A binder at this site has to cover a largely hydrophobic stretch of helices while accommodating the polar and charged groups around it. Burying nonpolar surface is generally favorable, but burying a charge without a partner is costly. The target is an ArsR family transcriptional regulator from a Thiotrichaceae bacterium, possibly just one domain of it, and the binder is a 75-residue minibinder. Nothing here has been measured: every structure and every effect is a prediction.

Target sequence: MGRVKEVGKVDDLDLEQTSMVLKALSHPLRLKILCMLGDGSGEVAVQEIVMATGASQSNISQHLSIMRGKGIIKARKDGNRVLYRLGDSRMVELFSMMQEVICDD

Starting binder: MKKLSEKEKIKKVKEFLKKILKIYGVLDKNAEEMLDKSESAEEVLEKGLKNAKSPEQREVAIDMATFVALVEKKS

In silico complex, binder last:
Amino acid sequence: MGRVKEVGKVDDLDLEQTSMVLKALSHPLRLKILCMLGDGSGEVAVQEIVMATGASQSNISQHLSIMRGKGIIKARKDGNRVLYRLGDSRMVELFSMMQEVICDD
Amino acid sequence: MKKLSEKEKIKKVKEFLKKILKIYGVLDKNAEEMLDKSESAEEVLEKGLKNAKSPEQREVAIDMATFVALVEKKS
């Protein structure tokens, strides 16, 4: 079923999607993971994330599952490892504009 | 590595929030003005809740304020 959005009208489904993305972004560990994905030009293995964050692998996997489920990131298998990257061009655009704010040391 | 003042971070966070709202089709004039007038997470929450007309809009306001607060603490 196609959806036509009227100019200036706010749809409850769109609001729910917005909330899910904002919630996913509003966690210190998830932001650190997203910063490791950079400007979307590369992929990062789970092991790299575990080493860089100091968090447990199970904790990291849980956060990756949350972000993957919301379309913020996507996974690709490369042999015995899983690689992650930003989920689409919208996420690349968003994170490119926020690198200096979110990823400050 | 480039460092931003707290005011510059809040300004960029507000533009980021507007972009998210625009991408998902929920940016309207009231939301834009509310963000423009807000200078802290507390103000985003206060003004966002005052302008919210549905449970879904209230949740987005809370989520935006939570994100701003997270960025404020990273300073």
């Amino acid at each position: 079923m196609g959806r036509v959005k009227e100019v200036g009208k706010v749809d409850d489904l769109d609001l729910e999607q917005t909330s899910m993305v904002l919630k996913a972004l509003s966690h210190p560990l998830r932001l650190k993971i997203l910063c490791m994905l950079g400007d979307g030009s590369g992929e990062v293995a789970v092991q790299e994330i575990v080493m860089a964050t100091g968090a447990s692998q199970s904790n990291i996997s849980q956060h990756l599952s949350i972000m993957r489920g919301k379309g913020i990131i996507k996974a690709r298998k490369d042999g015995n490892r899983v690689l992650y990257r930003l989920g689409d061009s919208r996420m690349v655009e968003l994170f490119s504009m926020m690198q200096e704010v979110i990823c400050d040391d | 590595m480039k460092k931003l003042s707290e005011k510059e971070k809040i300004k960029k966070v507000k533009e980021f929030l507007k972009k998210i709202l625009k991408i998902y089709g929920v940016l309207d004039k009231n939301a834009e003005e509310m963000l423009d007038k807000s200078e802290s997470a507390e103000e985003v929450l206060e003004k966002g809740l005052k302008n919210a007309k549905s449970p879904e809009q209230r949740e987005v306001a809370i989520d935006m304020a939570t994100f701003v607060a997270l960025v404020e603490k990273k300073s």

The binder engages mainly through helices 1 and 4. From helix 1, Phe16 lies against target Leu25, Leu94, Met97 and Met98, while helix 4 runs from target Leu15 toward target Pro28 and Leu31. Each design modifies the incumbent, the best design so far, and is compared with it. Residues belong to the binder unless identified as the target's.

## Design 1

Glu56→Gly has a neutral predicted effect. In helix 4, Glu56 touches target Leu15 and sits near the like charges of target Asp12 and Glu16. Glycine removes that repulsion but only grazes the leucine, and some contacts of Leu70 and Lys74 disappear. Gains and losses may cancel, and the starting design remains the incumbent.

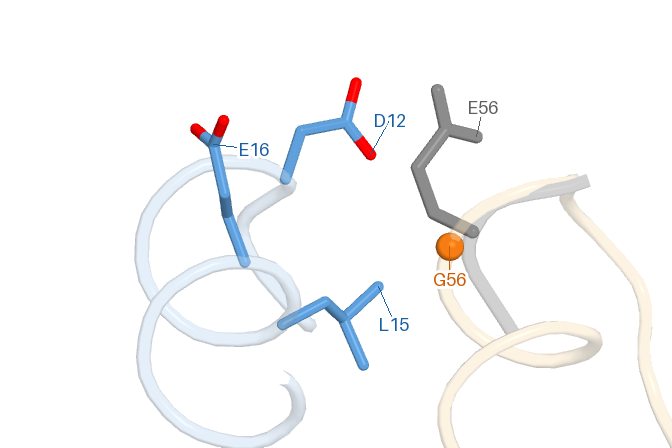
Glu56→Gly beside target Asp12, Leu15 and Glu16, with the old side chain gray, the new orange and target residues blue. Only one of the repeated predictions is pictured each time, with dashes for its possible hydrogen bonds; some don't hold up in repeat predictions, and the text doesn't count them.

## Design 2

With Val13→Ala, Phe67→Met and Leu70→Val, the predicted effect is negative. In helix 4, methionine keeps the phenylalanine's contact with target Ile102 but loses target Leu25 and Leu31. Val70 only brushes a surface that leucine covered, and position 13 in helix 1 stays marginal. Thinner hydrophobic packing is a plausible cause.

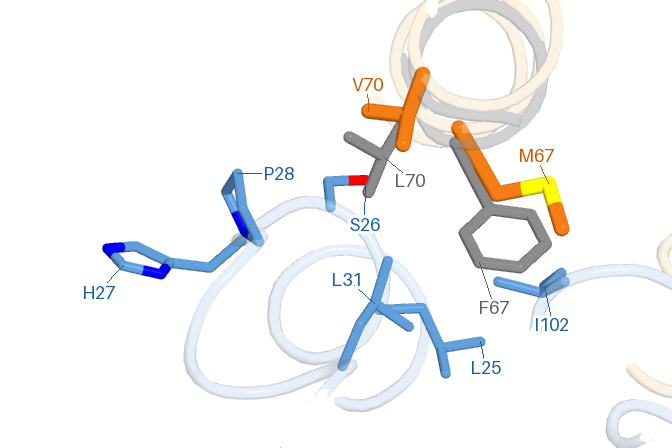
Phe67→Met and Leu70→Val with target Leu25, Ser26, His27, Pro28, Leu31 and Ile102.

## Design 3

Lys2→Tyr, Ile20→Asn and Ile23→Glu have a strongly negative predicted effect, and the binder can no longer be placed reliably. Lys2 has no stable target contact, but both helix 1 isoleucines rest on target Leu94. Polar replacements probably suit that hydrophobic surface poorly, even with target Arg90 beside position 23.

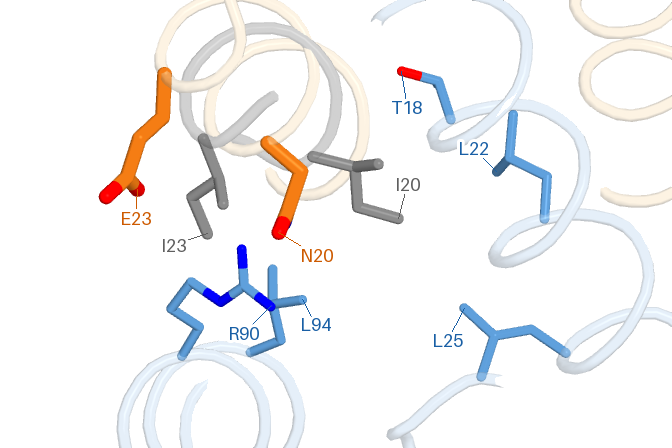
Ile20→Asn and Ile23→Glu, overlaid on the incumbent's pose, near target Leu22, Arg90 and Leu94.

## Design 4

For Leu70→Val alone, the predicted effect is neutral. Valine retains target Ser26 and Pro28 while giving up target His27 and Leu31, and Phe67 gains a backbone hydrogen bond with target Ser26. This shortening therefore seems insufficient on its own to explain design 2.

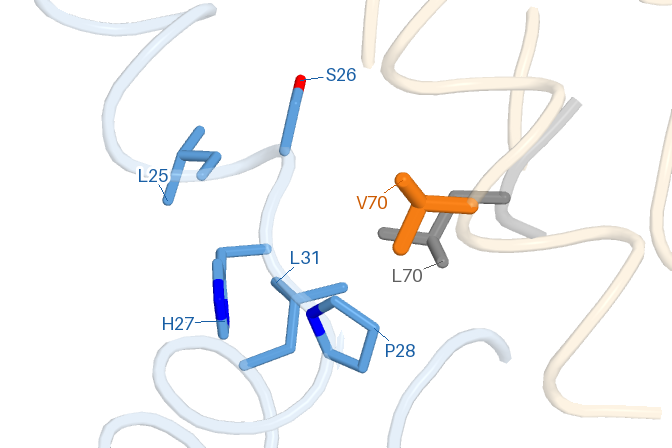
Leu70→Val near target Ser26, His27, Pro28 and Leu31.

## Design 5

Asp63→Ala likewise has a neutral predicted effect. The helix 4 aspartate forms a hydrogen bond to target Ser19 and a salt bridge with target Lys23. Alanine can make neither, yet still touches both residues and target Leu22. The polar bonds may do little more than repay the cost of stripping water from the carboxylate.

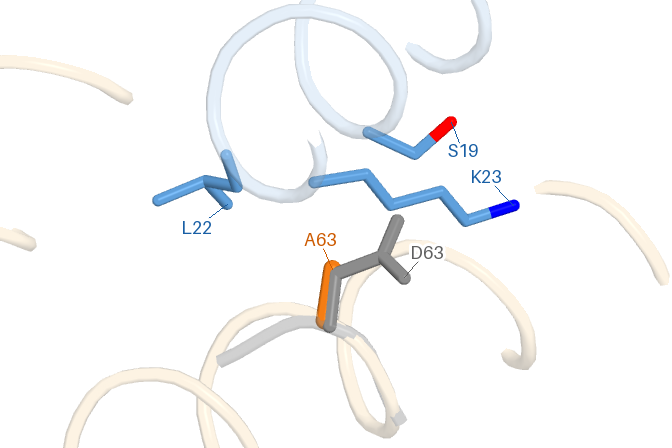
Asp63→Ala facing target Ser19, Leu22 and Lys23.

## Design 6

Combining Ile20→Ser, Val26→Phe and Glu56→Lys gives a negative predicted effect. Serine hardly reaches target Leu94. In the loop after helix 1, Val26 nestles among target Val10, Asp14, Leu15 and Thr18, whereas phenylalanine only skims the aspartate. Val60 and Asp63 lose contacts too. Lys56 brings a complementary charge to target Asp12 and Glu16, but any benefit, along with a few new contacts elsewhere, seems outweighed.

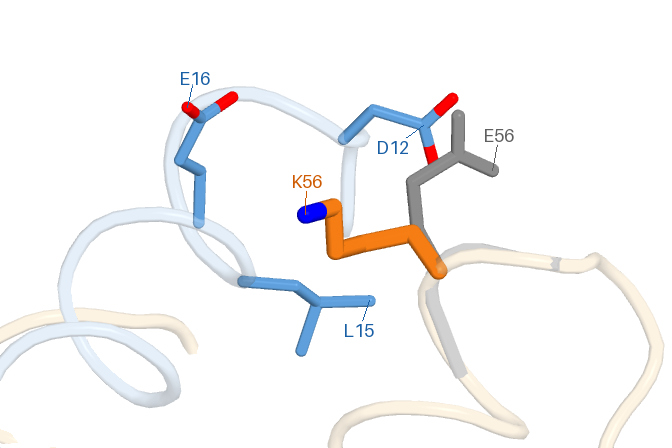
Glu56→Lys beside target Asp12, Leu15 and Glu16.

## Design 7

The predicted effect of Tyr24→Met, Glu56→Gly and Leu70→Val is negative. At the end of helix 1, methionine keeps target Gln17 but trades target Val21 for Thr18. Gly56 again grazes target Leu15, Val70 holds only target Ser26, and Phe67 loses target Leu31. The latter two changes were individually neutral, so suspicion falls on the missing tyrosine ring, although small losses could also accumulate.

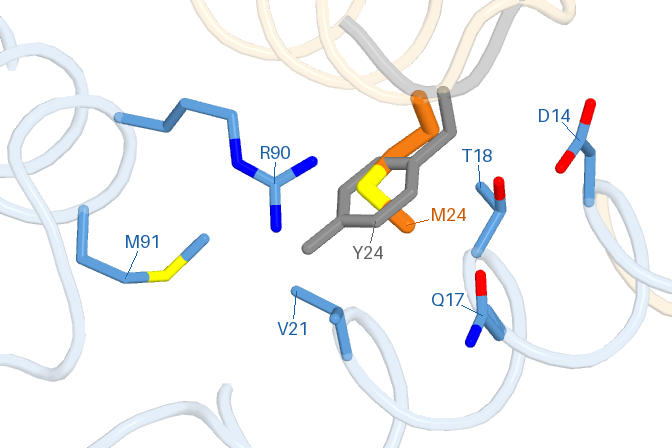
Tyr24→Met near target Gln17, Thr18 and Val21.

## Design 8

Ile20→Leu, Glu56→Gly and Phe67→Tyr have a positive predicted effect. Leu20 keeps target Leu94 and also reaches target Leu22, suggesting that its differently branched shape fits better. Tyr67 stays against target Leu25 and exchanges target Leu31 and Ile102 for Met98. Gly56 removes the crowding of like charges, and Asp28 now meets target Val10. No single change can be credited, and all three pass into the new incumbent.

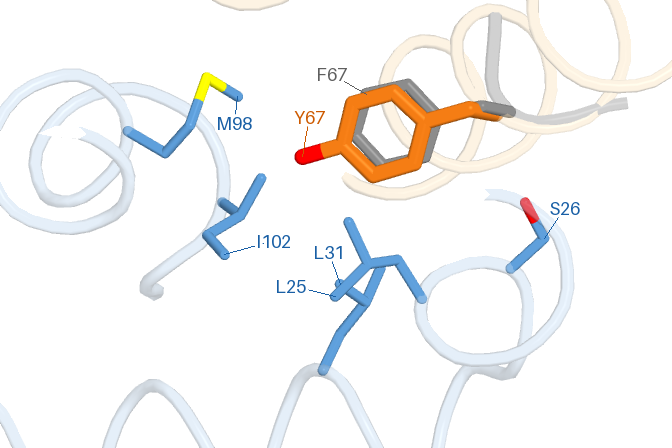
Phe67→Tyr among target Leu25, Leu31, Met98 and Ile102.

## Design 9

For Gly56→Glu, Asp63→Leu and Tyr67→Phe, the predicted effect is negative. Glu56 restores the repulsion with target Asp12, and Phe67 swaps target Met98 back for Ile102. Leu63 touches the same residues as aspartate without its polar bonds, while Val60 loses target Leu15. Either the reversions or the leucine's bulk could be responsible.

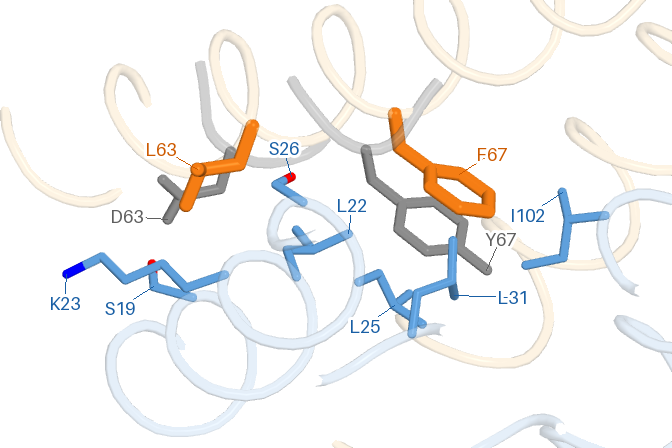
Asp63→Leu and Tyr67→Phe with target Ser19, Leu22, Lys23, Leu25 and Ile102.

## Design 10

Lys74→Phe has a positive predicted effect. From the binder's C-terminal loop, lysine contacts only target Ile102, whereas phenylalanine also reaches target Pro28, Leu31 and Lys32. The ring probably helps by covering more nonpolar surface, and it removes a positive charge from the neighborhood of the target lysine. This design becomes the incumbent.

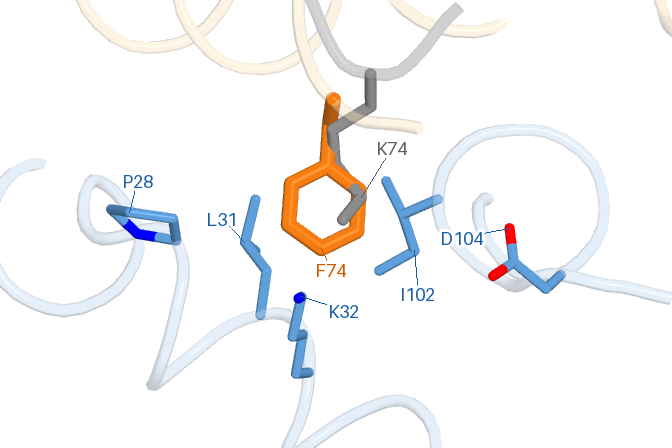
Lys74→Phe among target Pro28, Leu31, Lys32 and Ile102.

## Design 11

Glu15→Leu, Tyr67→Glu and Phe74→Leu together have a negative predicted effect. Glu67 hydrogen-bonds to target Ser26 but abandons target Leu25 and Met98, and Leu74 retains only target Ile102. Position 15 in helix 1 brushes target Met97 with either side chain. The hydrogen bond, even with new contacts from Val13 and Val71, seems poor compensation for the aromatic rings.

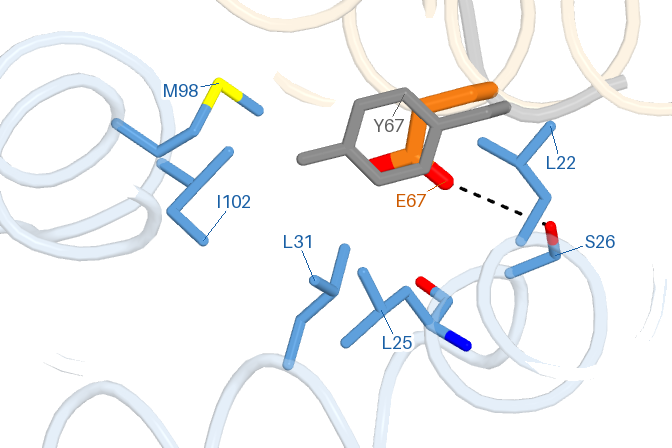
Tyr67→Glu near target Leu25, Ser26 and Met98.

## Design 12

With Gln57→Leu, Phe74→Met and Ser75→Arg, the predicted effect is neutral. Leu57 in helix 4 touches target Leu15 as glutamine did, and Met74 keeps only target Leu31. Where the terminal serine made little contact, arginine lies along target Val101 and Ile102 and hydrogen-bonds to the valine's backbone. This, with added contacts from Met64 and Tyr67, may offset the lost ring. The incumbent stays.

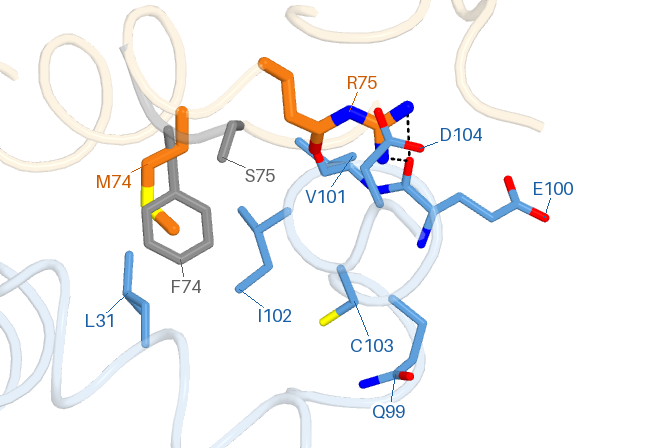
Phe74→Met and Ser75→Arg with target Leu31, Val101 and Ile102.

## Design 13

The predicted effect of Leu20→Met, Tyr24→Glu and Asp63→Val is strongly negative, with no dependable model of the complex. The changes alter the fit against target Leu22 and Leu94, replace the ring beside target Val21 with a charge, and put a β-branched residue, generally less favorable in helices, into helix 4. Their separate costs are unknown.

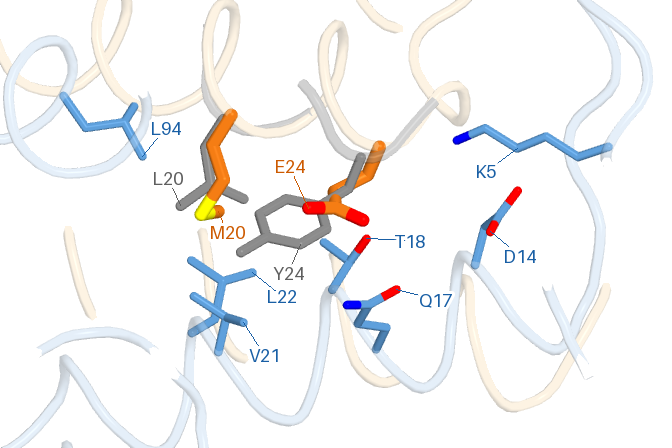
Tyr24→Glu and Leu20→Met, overlaid on the incumbent's pose, near target Gln17, Val21, Leu22 and Leu94.

## Design 14

Val13→Tyr, Met64→Asp and Ser75→Thr have a strongly negative predicted effect, again leaving the binding geometry uncertain. The original residues make only glancing target contacts, which explains little. Tyrosine may be too large beside target Met98 and Val101, or aspartate in helix 4 may be unwelcome next to target Leu22.

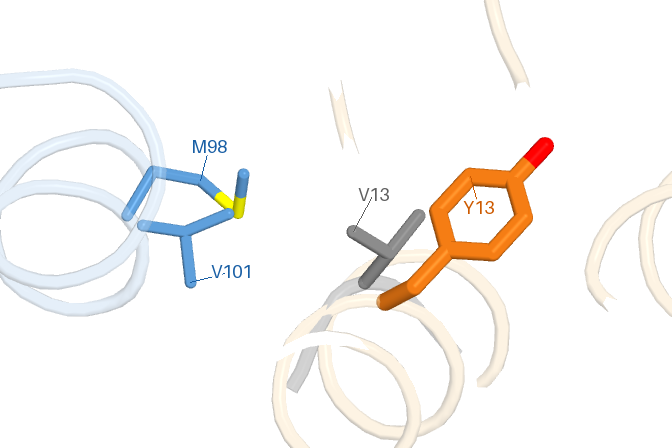
Val13→Tyr, overlaid on the incumbent's pose, beside target Met98 and Val101.

## Design 15

For Met1→Arg, Ser54→Leu and Asp63→Glu, the predicted effect is strongly negative, and no trustworthy arrangement emerges. In the incumbent, the loop residues Met1 and Ser54 touch target Asp105 and, faintly, target Leu15. Glutamate preserves the charge at 63 but may be too long for the space by target Ser19 and Lys23. The contacts do not settle the cause.

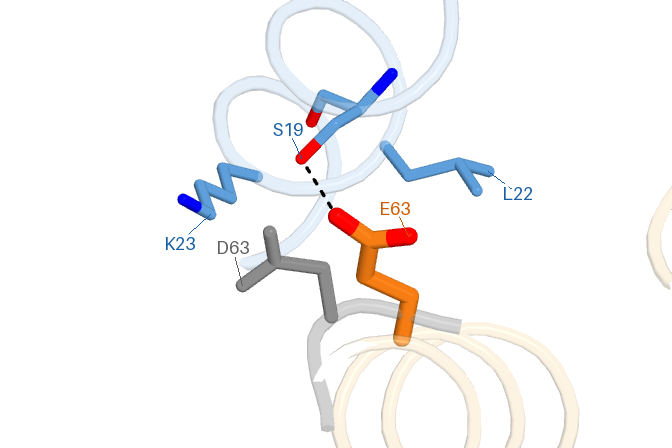
Asp63→Glu facing target Ser19, Leu22 and Lys23.

## Design 16

Met1→His, Leu21→Gln and Gln57→Ile also give a strongly negative predicted effect. His1 lets go of target Asp105 and Val60 loses target Ser19, but Gln21 in helix 1 still grazes target Thr18 and Ile57 still meets target Leu15. These modest differences do not explain so large a decline, though losing Leu21 might disturb the binder's own packing.

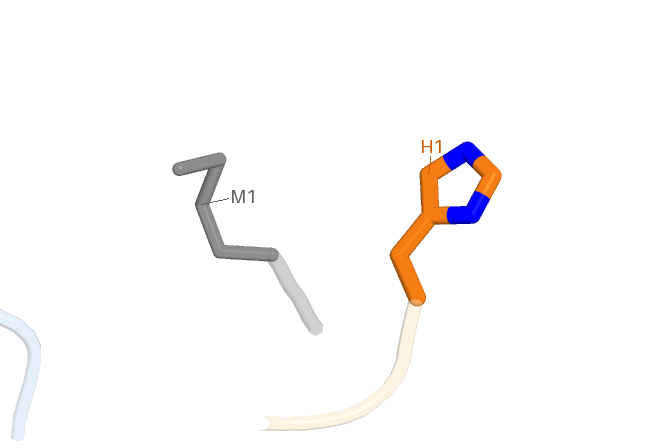
Met1→His, with the old binder overlaid on the new pose and no target residue close enough to draw.

## Design 17

With Lys19→Glu, Asp63→Ala and Val71→Ile, the predicted effect is positive. Glu19 in helix 1 gives up the salt bridge with target Glu93 but stays against target Leu94 and Met97. Ala63 gives up its polar bonds while keeping target Ser19 and Leu22. In helix 4, Ile71 retains target Met98 but not Ile102, and Val13 now settles against that methionine. The contacts offer no clear reason for the gain, but those salt bridges appear dispensable. All three changes enter the incumbent.

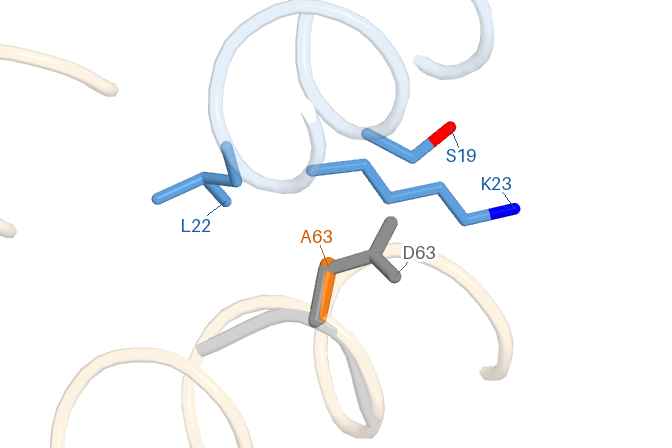
Asp63→Ala beside target Ser19, Leu22 and Lys23.

## Design 18

Gly56→Met has a neutral predicted effect and is not kept. Methionine lies against target Leu15 and Glu16, which glycine largely left uncovered, while Ala63 loses target Ser19. Extra contact at this edge apparently buys little.

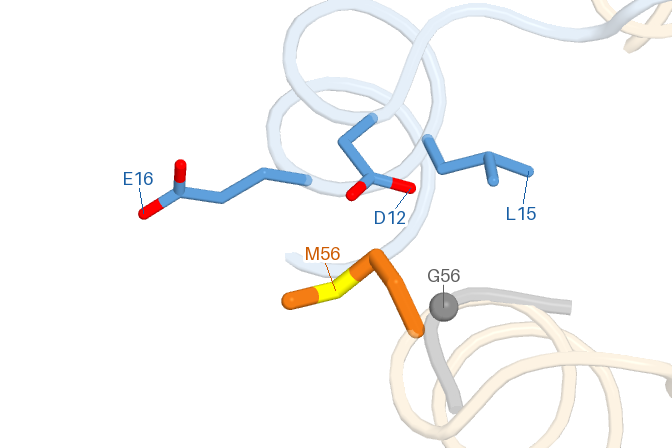
Gly56→Met beside target Asp12, Leu15 and Glu16.

## Design 19

The predicted effect of Lys2→Tyr is neutral, so the incumbent stands. Neither side chain holds a stable target contact from the N-terminal loop, although Met1 and Lys9 gain contacts. Despite the different background, this supports blaming the isoleucine replacements in design 3.

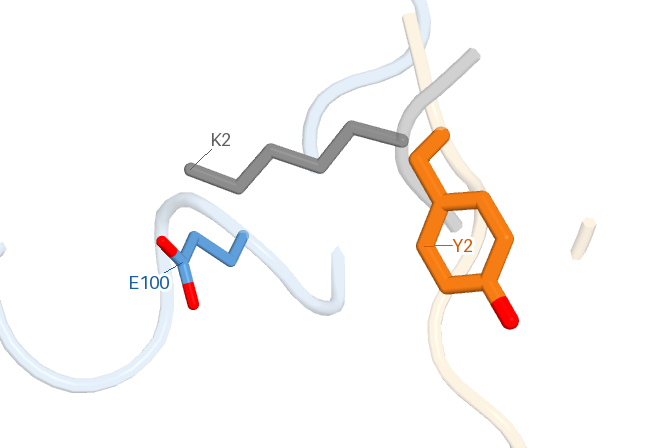
Lys2→Tyr near target Glu100.

## The resulting binder

Design 17 is the best overall, with a confidently modelled interface and a large predicted improvement over the start. It carries Lys19→Glu, Ile20→Leu, Glu56→Gly, Asp63→Ala, Phe67→Tyr, Val71→Ile and Lys74→Phe.

Final binder: MKKLSEKEKIKKVKEFLKELLKIYGVLDKNAEEMLDKSESAEEVLEKGLKNAKSPGQREVAIAMATYVALIEKFS

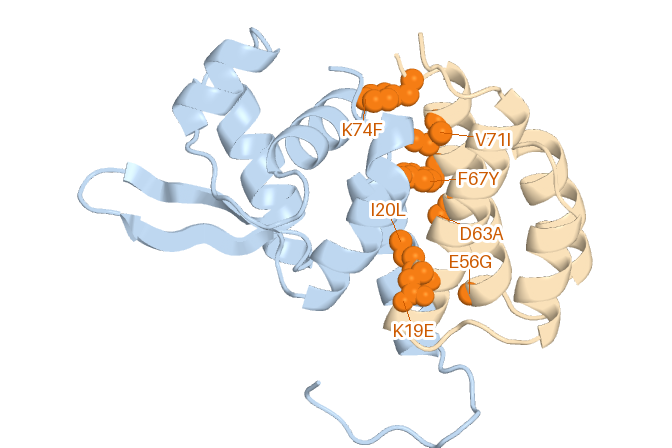
The final complex, with the target pale blue, the binder pale orange and side chains that differ from the start as orange spheres.

## What the target wants

The predictions favor broad hydrophobic coverage. In helix 1, Phe16, Leu20 and Ile23 gather around target Leu94, and Tyr24 covers target Val21. The compact Val26 and Val60 lie against target Leu15 and Thr18, although Val60, like Phe16, was never varied. Farther along, the predictions favor aromatic rings at 67, against target Leu22 and Leu25, and at 74, against target Pro28, Leu31 and Ile102. Phe74 is the only improvement isolated as a single change.

Position 63 appears to suit a small residue, since alanine serves while every design with leucine, valine or glutamate there fares worse. Position 56 accepts glycine or methionine beside the target's acidic edge. Lys12 retains a salt bridge to target Glu100, but those from 19 and 63 can go.

The predictions argue against polar or charged replacements at 20, 23, 24, 64 and 67, and against bulky rings at 13 and 26. These warnings all come from combined changes, so they are less certain than the preference for a ring at 74.